# Side-chain changes at a nanobody's interface with a DUF86 protein

The target was a DUF86 domain-containing protein from *Cruoricaptor ignavus*, possibly one domain of it: MKPEDEARLQHILDSADKILEIYSEVDFRKFSEDWRSQDLMIRHFEIIGEAAKHLSEELRNEYDDVEWRAVMGMRNLLIHQYFEVDVATVWNTVSWDLKPFKQKIEGILAKENKA

The starting binder was a nanobody (VHH): QVQLVESGGGSVQAGGSLRLSCAASGNLSSSYVVGWFRQAPGKEREGVAALKTKDGSTYYADSVKGRFTVSLDNAKNTVYLQMNSLKPEDTALYYCAALLEPIWGGGFLPRAYDYWGQGTQVTVSA

In silico complex, binder last:
Amino acid sequence: MKPEDEARLQHILDSADKILEIYSEVDFRKFSEDWRSQDLMIRHFEIIGEAAKHLSEELRNEYDDVEWRAVMGMRNLLIHQYFEVDVATVWNTVSWDLKPFKQKIEGILAKENKA
Amino acid sequence: QVQLVESGGGSVQAGGSLRLSCAASGNLSSSYVVGWFRQAPGKEREGVAALKTKDGSTYYADSVKGRFTVSLDNAKNTVYLQMNSLKPEDTALYYCAALLEPIWGGGFLPRAYDYWGQGTQVTVSA
Repeated sequence: MKPEDEARLQHILDSADKILEIYSEVDFRKFSEDWRSQDLMIRHFEIIGEAAKHLSEELRNEYDDVEWRAVMGMRNLLIHQYFEVDVATVWNTVSWDLKPFKQKIEGILAKENKA
Repeated sequence: QVQLVESGGGSVQAGGSLRLSCAASGNLSSSYVVGWFRQAPGKEREGVAALKTKDGSTYYADSVKGRFTVSLDNAKNTVYLQMNSLKPEDTALYYCAALLEPIWGGGFLPRAYDYWGQGTQVTVSA
């Protein structure tokens, strides 16, 4: 695995962990009232998407069980015109998309480190 | 291009069950997600249940979790919503929808969906 790809996968995990930390500290009602937590989650989702864009084609093709296009394209759906946050969608993305994705990224790093 | 037609709506008393069907003219398994939304009068359209076609993963709104089940029958090109333990709050117009391209956050976001059915009414009386 290229050092650049390994570094980007680690950045993805770091941002995923920050999102999950916020998710674990509040429930949805508190999250929906706290613009700071909302902005932090969105920021880290953007970091994940950007890091995924810069992974090599070779890595993405080898691990095609990961929906890389879904990860890279999410930003425009999370924010309405006029920069309004779709709070419920941001929150639900954690459990539906982020958690399964994080497990797959951890699997990639574990597999490549054994080789 | 994909035409979706819902059926199975109707009136039922609280505690009852209904099964909604959504027949498609195009191949639903080629979509990223197929989903059910609902809209009560004066309220915004909300996601109810969604299914990722690639691996069969299902997702539910908290208000219906444990009571509703979404499934896809590829042979019949039909998605179903089994609704059990119905409550008056479940009264709404129910829509089936298809989201074609992979995108995070799109599963319960109506503006992400490409094709919509016309809706079928579900009315739950106390």

The site was mostly helical. It included a hydrophobic patch around target Phe45, Val71, Met74 and Phe101, with target Leu77, Trp96 and the acidic Glu67 and Asp97 nearby. Numbering runs sequentially along each chain and follows no antibody scheme. All structures and binding outcomes here were computed rather than measured.

## Trial 1: Phe108→Asn + Leu109→Arg

In the binder's CDR3, Phe108 rested on target Trp96 and Leu109 on target Leu77. With both changed, predicted binding was steady, and the starting design remained the running best. Both new residues touched target Thr89, while Arg109 kept the Leu77 contact and hydrogen-bonded to its backbone, perhaps offsetting the lost aromatic packing.

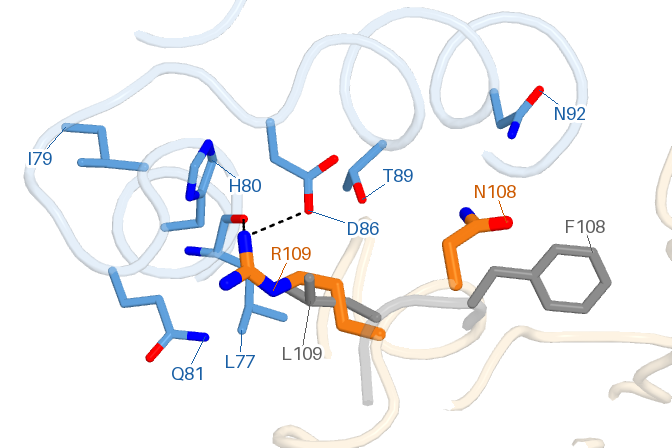
Phe108→Asn + Leu109→Arg, with old side chains gray, new ones orange, and target residues including Leu77, Thr89 and Asn92 blue. These views use one predicted model apiece and draw its polar contacts as dashes; the text follows the consensus of the predictions, so the two can differ.

## Trial 2: Tyr59→Glu

Binder Tyr59, in CDR2, lay against target Trp96 and hydrogen-bonded to its backbone. Glutamate was predicted to be binding-neutral and was not kept. It touched target Asn92 and Trp96 and bonded to Ser95, apparently trading one hydrogen bond for another.

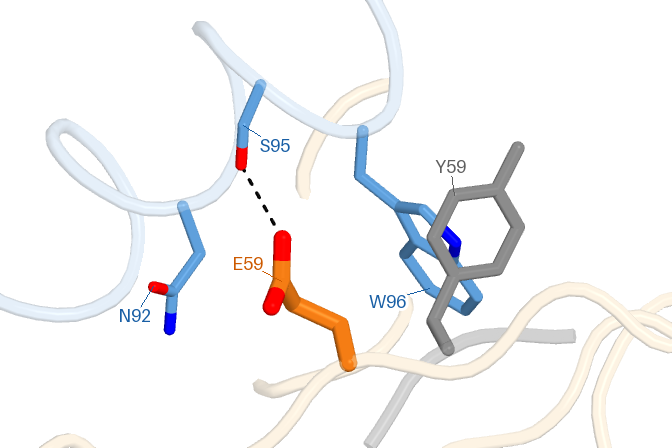
Tyr59→Glu beside target Asn92, Ser95 and Trp96.

## Trial 3: Pro102→Arg

Binder Pro102, in CDR3, sat against target Ala70. Arginine was computed to be unfavorable. It touched target Leu77 in a shifted pose, where binder Trp104 lost target Phe45 and Leu98, and binder Tyr59 lost its hydrogen bond. Proline may have held the loop in a shape that seated Trp104.

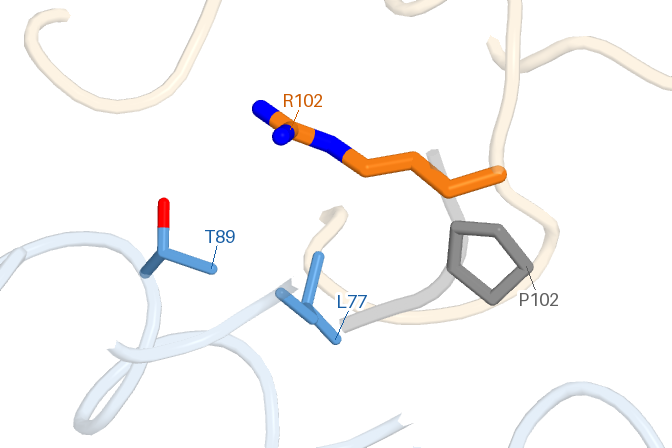
Pro102→Arg near target Leu77 and Thr89, with the old binder laid onto the new pose.

## Trial 4: Ile103→Tyr + Ala112→Ser

In CDR3, Ile103 contacted target Gly73 and Leu77, while binder Ala112 had no consistent partner. Together the changes compromised predicted affinity. Tyr103 only grazed target Ala70 and Gly73, and Ser112 found no partner either. The ring may have fitted poorly against the helix, though neither change was tested alone.

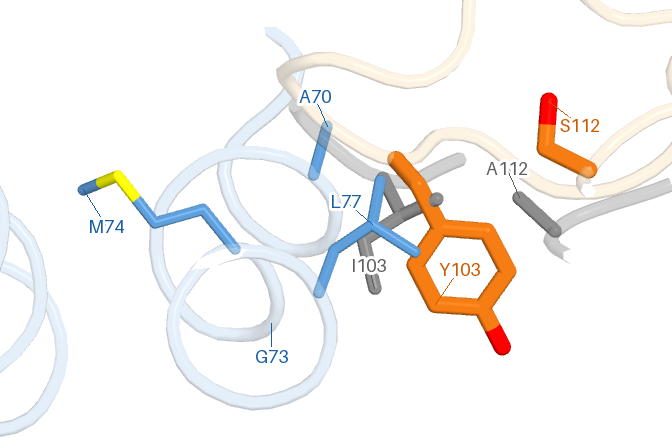
Ile103→Tyr + Ala112→Ser with target Ala70, Gly73, Met74 and Leu77.

## Trial 5: Lys54→Glu + Arg111→Ala

CDR2's Lys54 brushed target Asp64, Asp65 and Glu67, and CDR3's Arg111 made no lasting contact. Modelled binding worsened with the pair. Glu54 put a negative charge near target Glu67, and binder Tyr59 lost its hydrogen bond. Repulsion was a plausible cause, since both changes made the binder less positive at an acidic site.

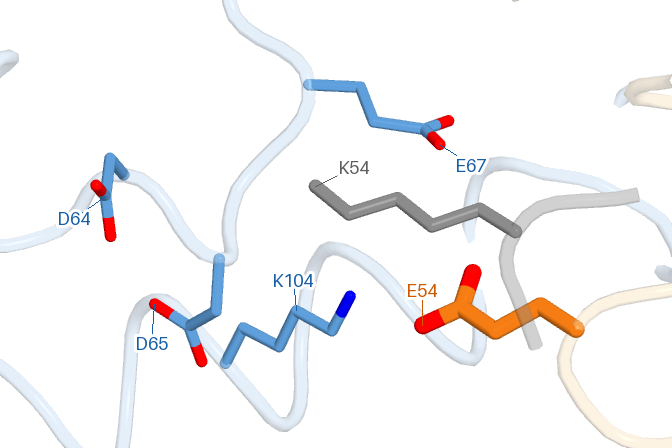
Lys54→Glu near target Asp64, Asp65 and Glu67.

## Trial 6: Tyr59→Leu + Arg111→Tyr

Binder Tyr59 packed and hydrogen-bonded at target Trp96, whereas binder Arg111 had no stable partner. For this pair, predicted binding was higher, and the variant became the running best.

Leu59 lay against target Asn92 and Trp96, and Tyr111 reached target Leu77. Binder Ser57 and the backbone of binder Thr58 also gained hydrogen bonds to Trp96. The benefit could have come from the added hydrophobic contact, the rearranged CDR2 contacts, or both.

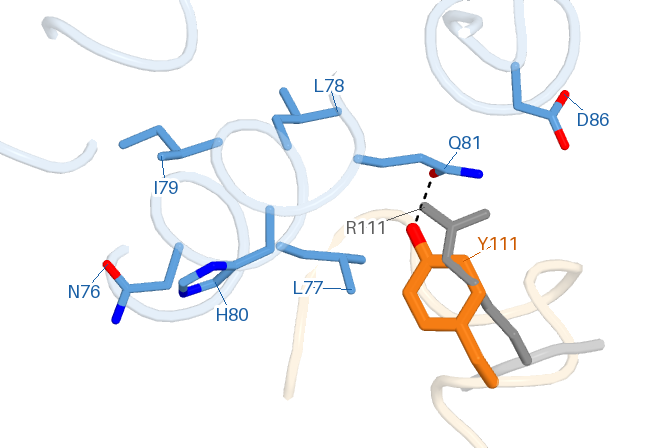
Arg111→Tyr among target residues including Leu77, His80 and Gln81.

## Trial 7: Ile103→Lys

In the new running best, Ile103 still covered target Gly73 and Leu77. Lysine was binding-neutral in the prediction and was not kept. It only skimmed target Ala70 and Leu77, and binder Glu101 lost a salt bridge to target Arg69. The contacts did not explain why these losses were tolerated.

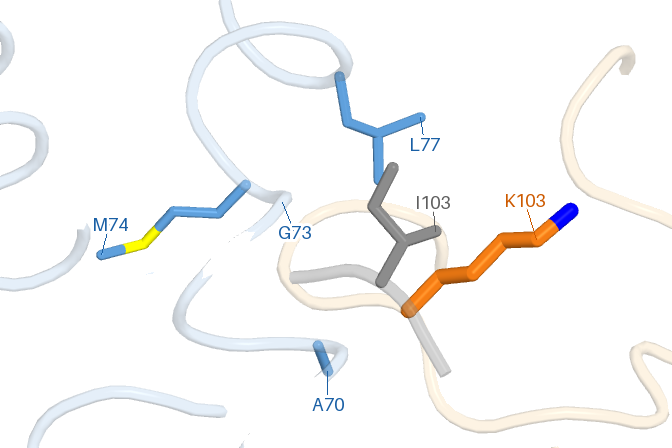
Ile103→Lys beside target Ala70, Gly73 and Leu77.

## Trial 8: Lys52→Ile

CDR2's Lys52 formed a salt bridge with target Asp97, lay along target Trp96 and hydrogen-bonded to its backbone. Isoleucine was computed to be strongly unfavorable. No reliable pose emerged, probably because isoleucine offers hydrocarbon surface without lysine's charged, hydrogen-bonding tip.

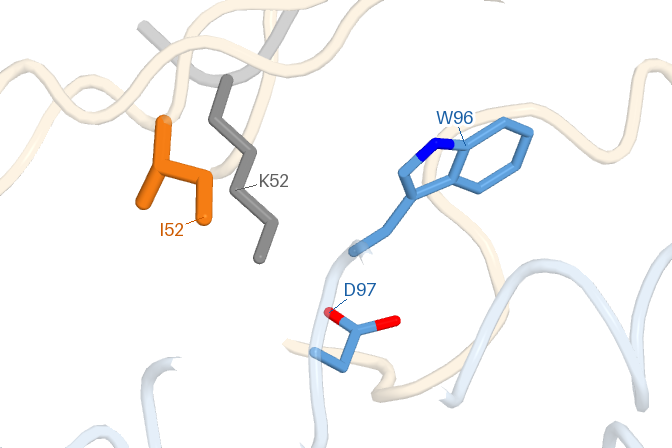
Lys52→Ile with target Trp96 and Asp97.

## Trial 9: Tyr32→Pro + Lys52→Arg

CDR1's Tyr32 leaned on target Glu67, while binder Lys52 engaged target Trp96 and Asp97. The changes reduced expected affinity. Arg52 preserved lysine's interactions, but Pro32 made no regular contact, and the binder lost its Thr58 hydrogen bond and Glu101 salt bridge. That suggested proline as the cause, without clearing arginine.

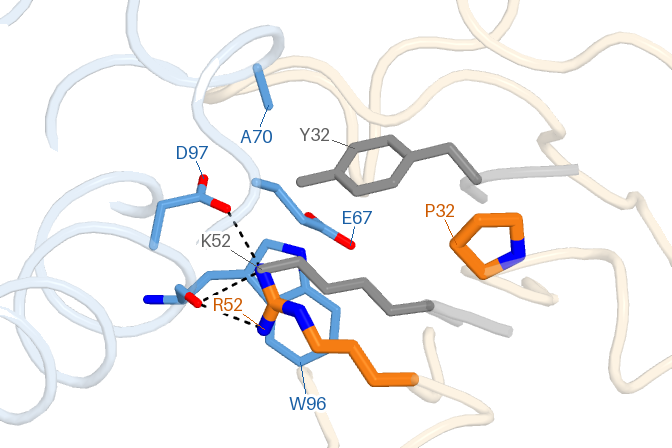
Tyr32→Pro + Lys52→Arg with target Glu67, Ala70, Trp96 and Asp97.

## Trial 10: Lys52→Asp + Leu109→Val

Binder Lys52 paired with target Asp97, and binder Leu109 touched target Leu77 and Thr89. Predicted binding worsened sharply, and the nanobody could not be placed with confidence. Aspartate would be expected to repel Asp97, although the shorter valine may also have cost packing.

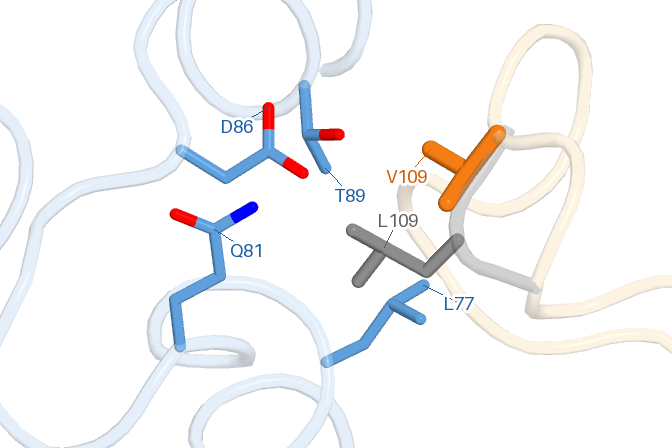
Leu109→Val with target Leu77, Gln81, Asp86 and Thr89.

## Trial 11: Gly107→Asp + Leu109→Tyr

In CDR3, Gly107 lightly touched target Trp96, and binder Leu109 met target Leu77 and Thr89. Predicted binding was far lower with these changes, and there was no dependable pose to inspect. Aspartate might have strained the loop or repelled target Asp97, or tyrosine might have been too bulky.

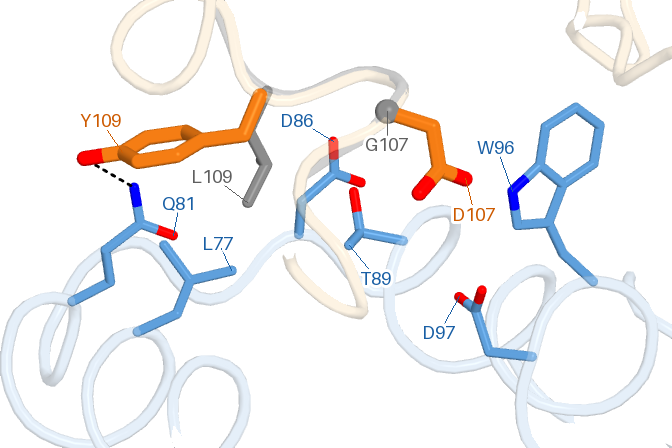
Gly107→Asp + Leu109→Tyr with target Leu77, Thr89, Trp96 and Asp97.

## Trial 12: Trp104→His

CDR3's Trp104 nestled among target Phe45, Ala70, Val71, Met74, Thr93, Asp97, Leu98 and Phe101, sharing a backbone hydrogen bond with Ala70. Histidine was predicted to hinder binding severely. No convincing complex resulted, likely because the smaller, more polar ring could not fill this largely hydrophobic pocket.

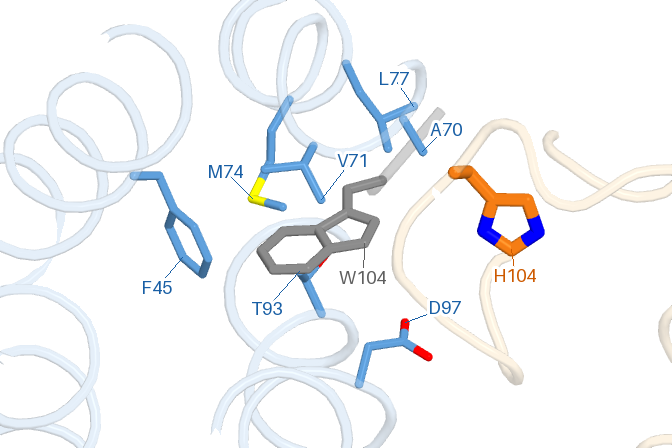
Trp104→His among target residues including Phe45, Val71 and Met74.

## Trial 13: Phe108→His

In the running best, Phe108 made only glancing contact with target Asn92. Histidine was computed to be unfavorable. Its contacts with target Thr89 and Asn92 were similarly faint, so they did not explain the decline.

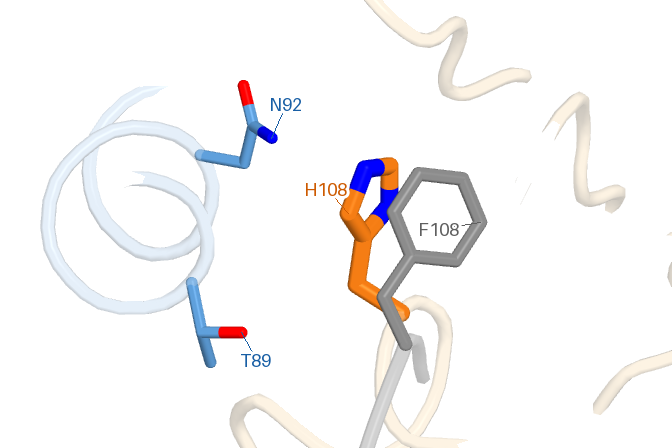
Phe108→His near target Thr89 and Asn92.

## Trial 14: Lys52→Phe + Tyr111→Phe

Binder Lys52 engaged target Trp96 and Asp97, and binder Tyr111 rested on target Leu77. The two phenylalanines badly compromised predicted affinity and left the pose uncertain. Losing the positive charge at 52 was the likelier cause, given trial 8, but removal of the tyrosine hydroxyl was not tested separately.

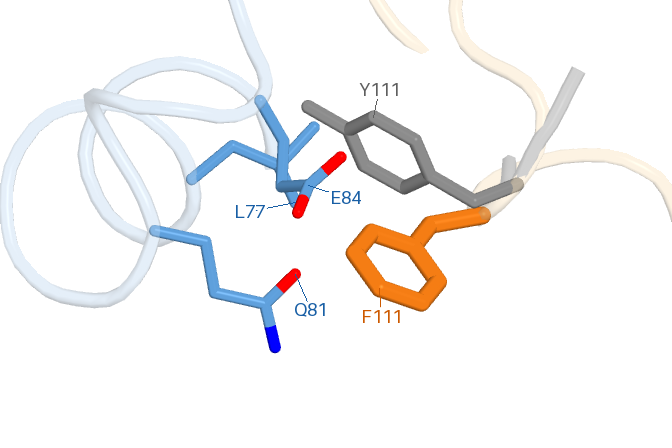
Tyr111→Phe with target Leu77, Gln81 and Glu84.

## Trial 15: Leu59→Tyr + Ile103→Tyr

Binder Leu59 contacted target Asn92 and Trp96, and binder Ile103 contacted target Gly73 and Leu77. Modelled binding worsened greatly with the pair.

Tyr59 regained its bond to the Trp96 backbone, but binder Ser57 and Thr58 lost their bonds to that residue. Tyr103 kept only Leu77, and binder Trp104 lost target Thr93. Partly undoing trial 6 and repeating the tyrosine of trial 4 may both have contributed.

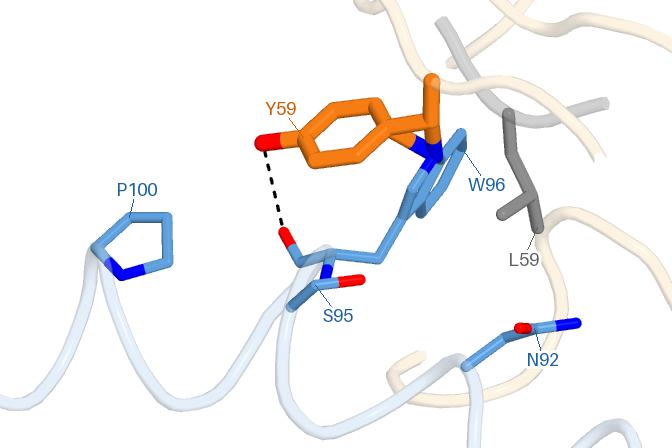
Leu59→Tyr beside target Asn92, Ser95 and Trp96.

## Trial 16: Ile103→Val + Tyr111→His

Binder Ile103 and Tyr111 both touched target Leu77, with Ile103 also reaching target Gly73. Predicted binding was steady, and neither change was carried forward. Val103 retained Leu77, while His111 only brushed target Leu77 and Gln81. Close packing at 111 therefore seemed dispensable in this combination.

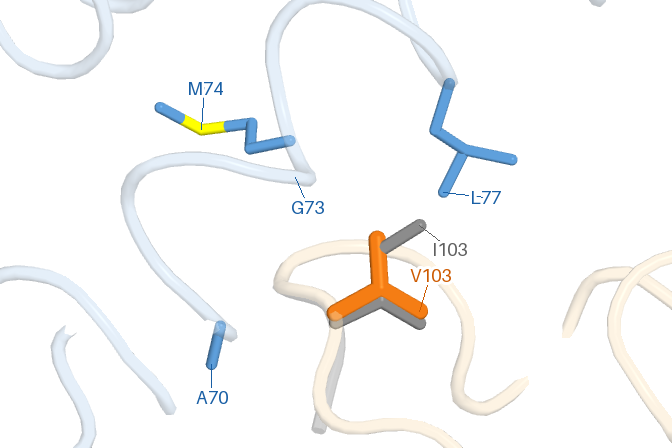
Ile103→Val beside target Ala70, Gly73 and Leu77.

## Trial 17: Ala50→Pro

CDR2's Ala50 sat against target Trp96. Proline was predicted to help binding greatly, and it joined Leu59 and Tyr111 in the running best.

Pro50 touched the same residue, and the differences appeared elsewhere. Binder Lys52 gained a salt bridge and binder Trp104 a hydrogen bond, both to target Glu67, while binder Pro102 reached target Arg69. Hydrogen bonds from binder Lys52 and Thr58 to target Trp96, and from binder Gly105 to target Asp97, disappeared. Proline restricts the backbone and may have settled the loops into a better overall fit.

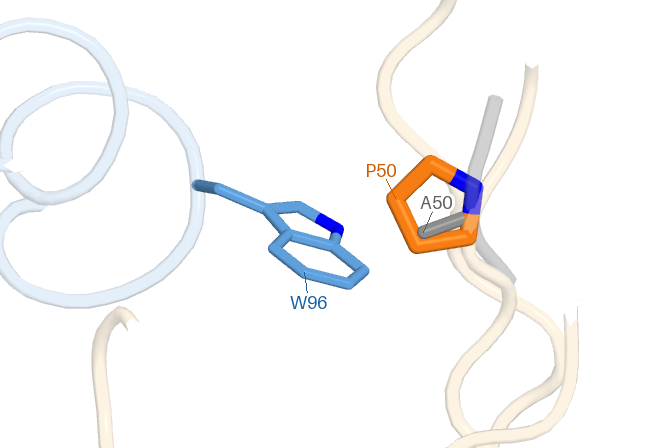
Ala50→Pro beside target Trp96.

## Trial 18: Pro50→Ala + Trp104→Phe

Binder Pro50 touched target Trp96, while binder Trp104 filled the pocket and hydrogen-bonded to target Glu67. The pair was computed to be strongly unfavorable and gave no trustworthy pose. Earlier designs had docked with Ala50, so suspicion fell mainly on phenylalanine, which is smaller than tryptophan and lacks its ring NH. Reverting the proline probably added to the loss.

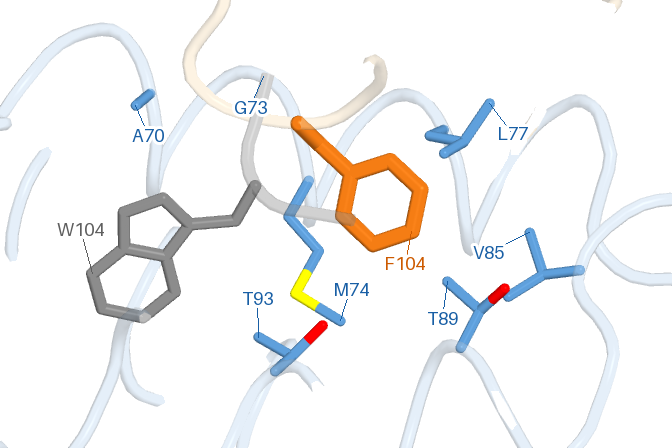
Trp104→Phe near target Ala70, Met74 and Thr93, with the variant laid onto the earlier design's pose.

## The final design and what the target wants

The overall best came from trial 17 and carried Ala50→Pro + Tyr59→Leu + Arg111→Tyr. Its predicted binding was far better than the start's, and its interface was modelled with confidence.

Final sequence: QVQLVESGGGSVQAGGSLRLSCAASGNLSSSYVVGWFRQAPGKEREGVAPLKTKDGSTLYADSVKGRFTVSLDNAKNTVYLQMNSLKPEDTALYYCAALLEPIWGGGFLPYAYDYWGQGTQVTVSA

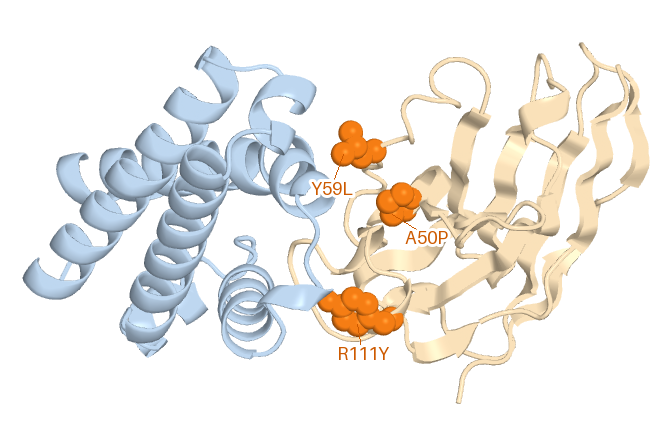
The whole final complex, with the target pale blue, the binder pale orange, and side chains that differ from the start as orange spheres.

The predictions favored two binder anchors: tryptophan at 104 to fill the hydrophobic pocket, and a positive side chain at 52, where lysine bridged target Glu67 and Asp97. Around them they favored Pro50 and Leu59 against target Trp96, Pro102 against target Ala70, Tyr32 against target Glu67, and phenylalanine over histidine at 108. Of the retained changes, only Pro50 earned individual credit, because Leu59 and Tyr111 arrived together.

Binder position 103 was more forgiving, accepting lysine or, in a paired change, valine, although both variants with tyrosine there fared worse. The predictions argued most strongly against shrinking Trp104 or removing the charge at 52. More tentatively, they disfavored acidic residues at binder positions 54 and 107 against this already acidic site.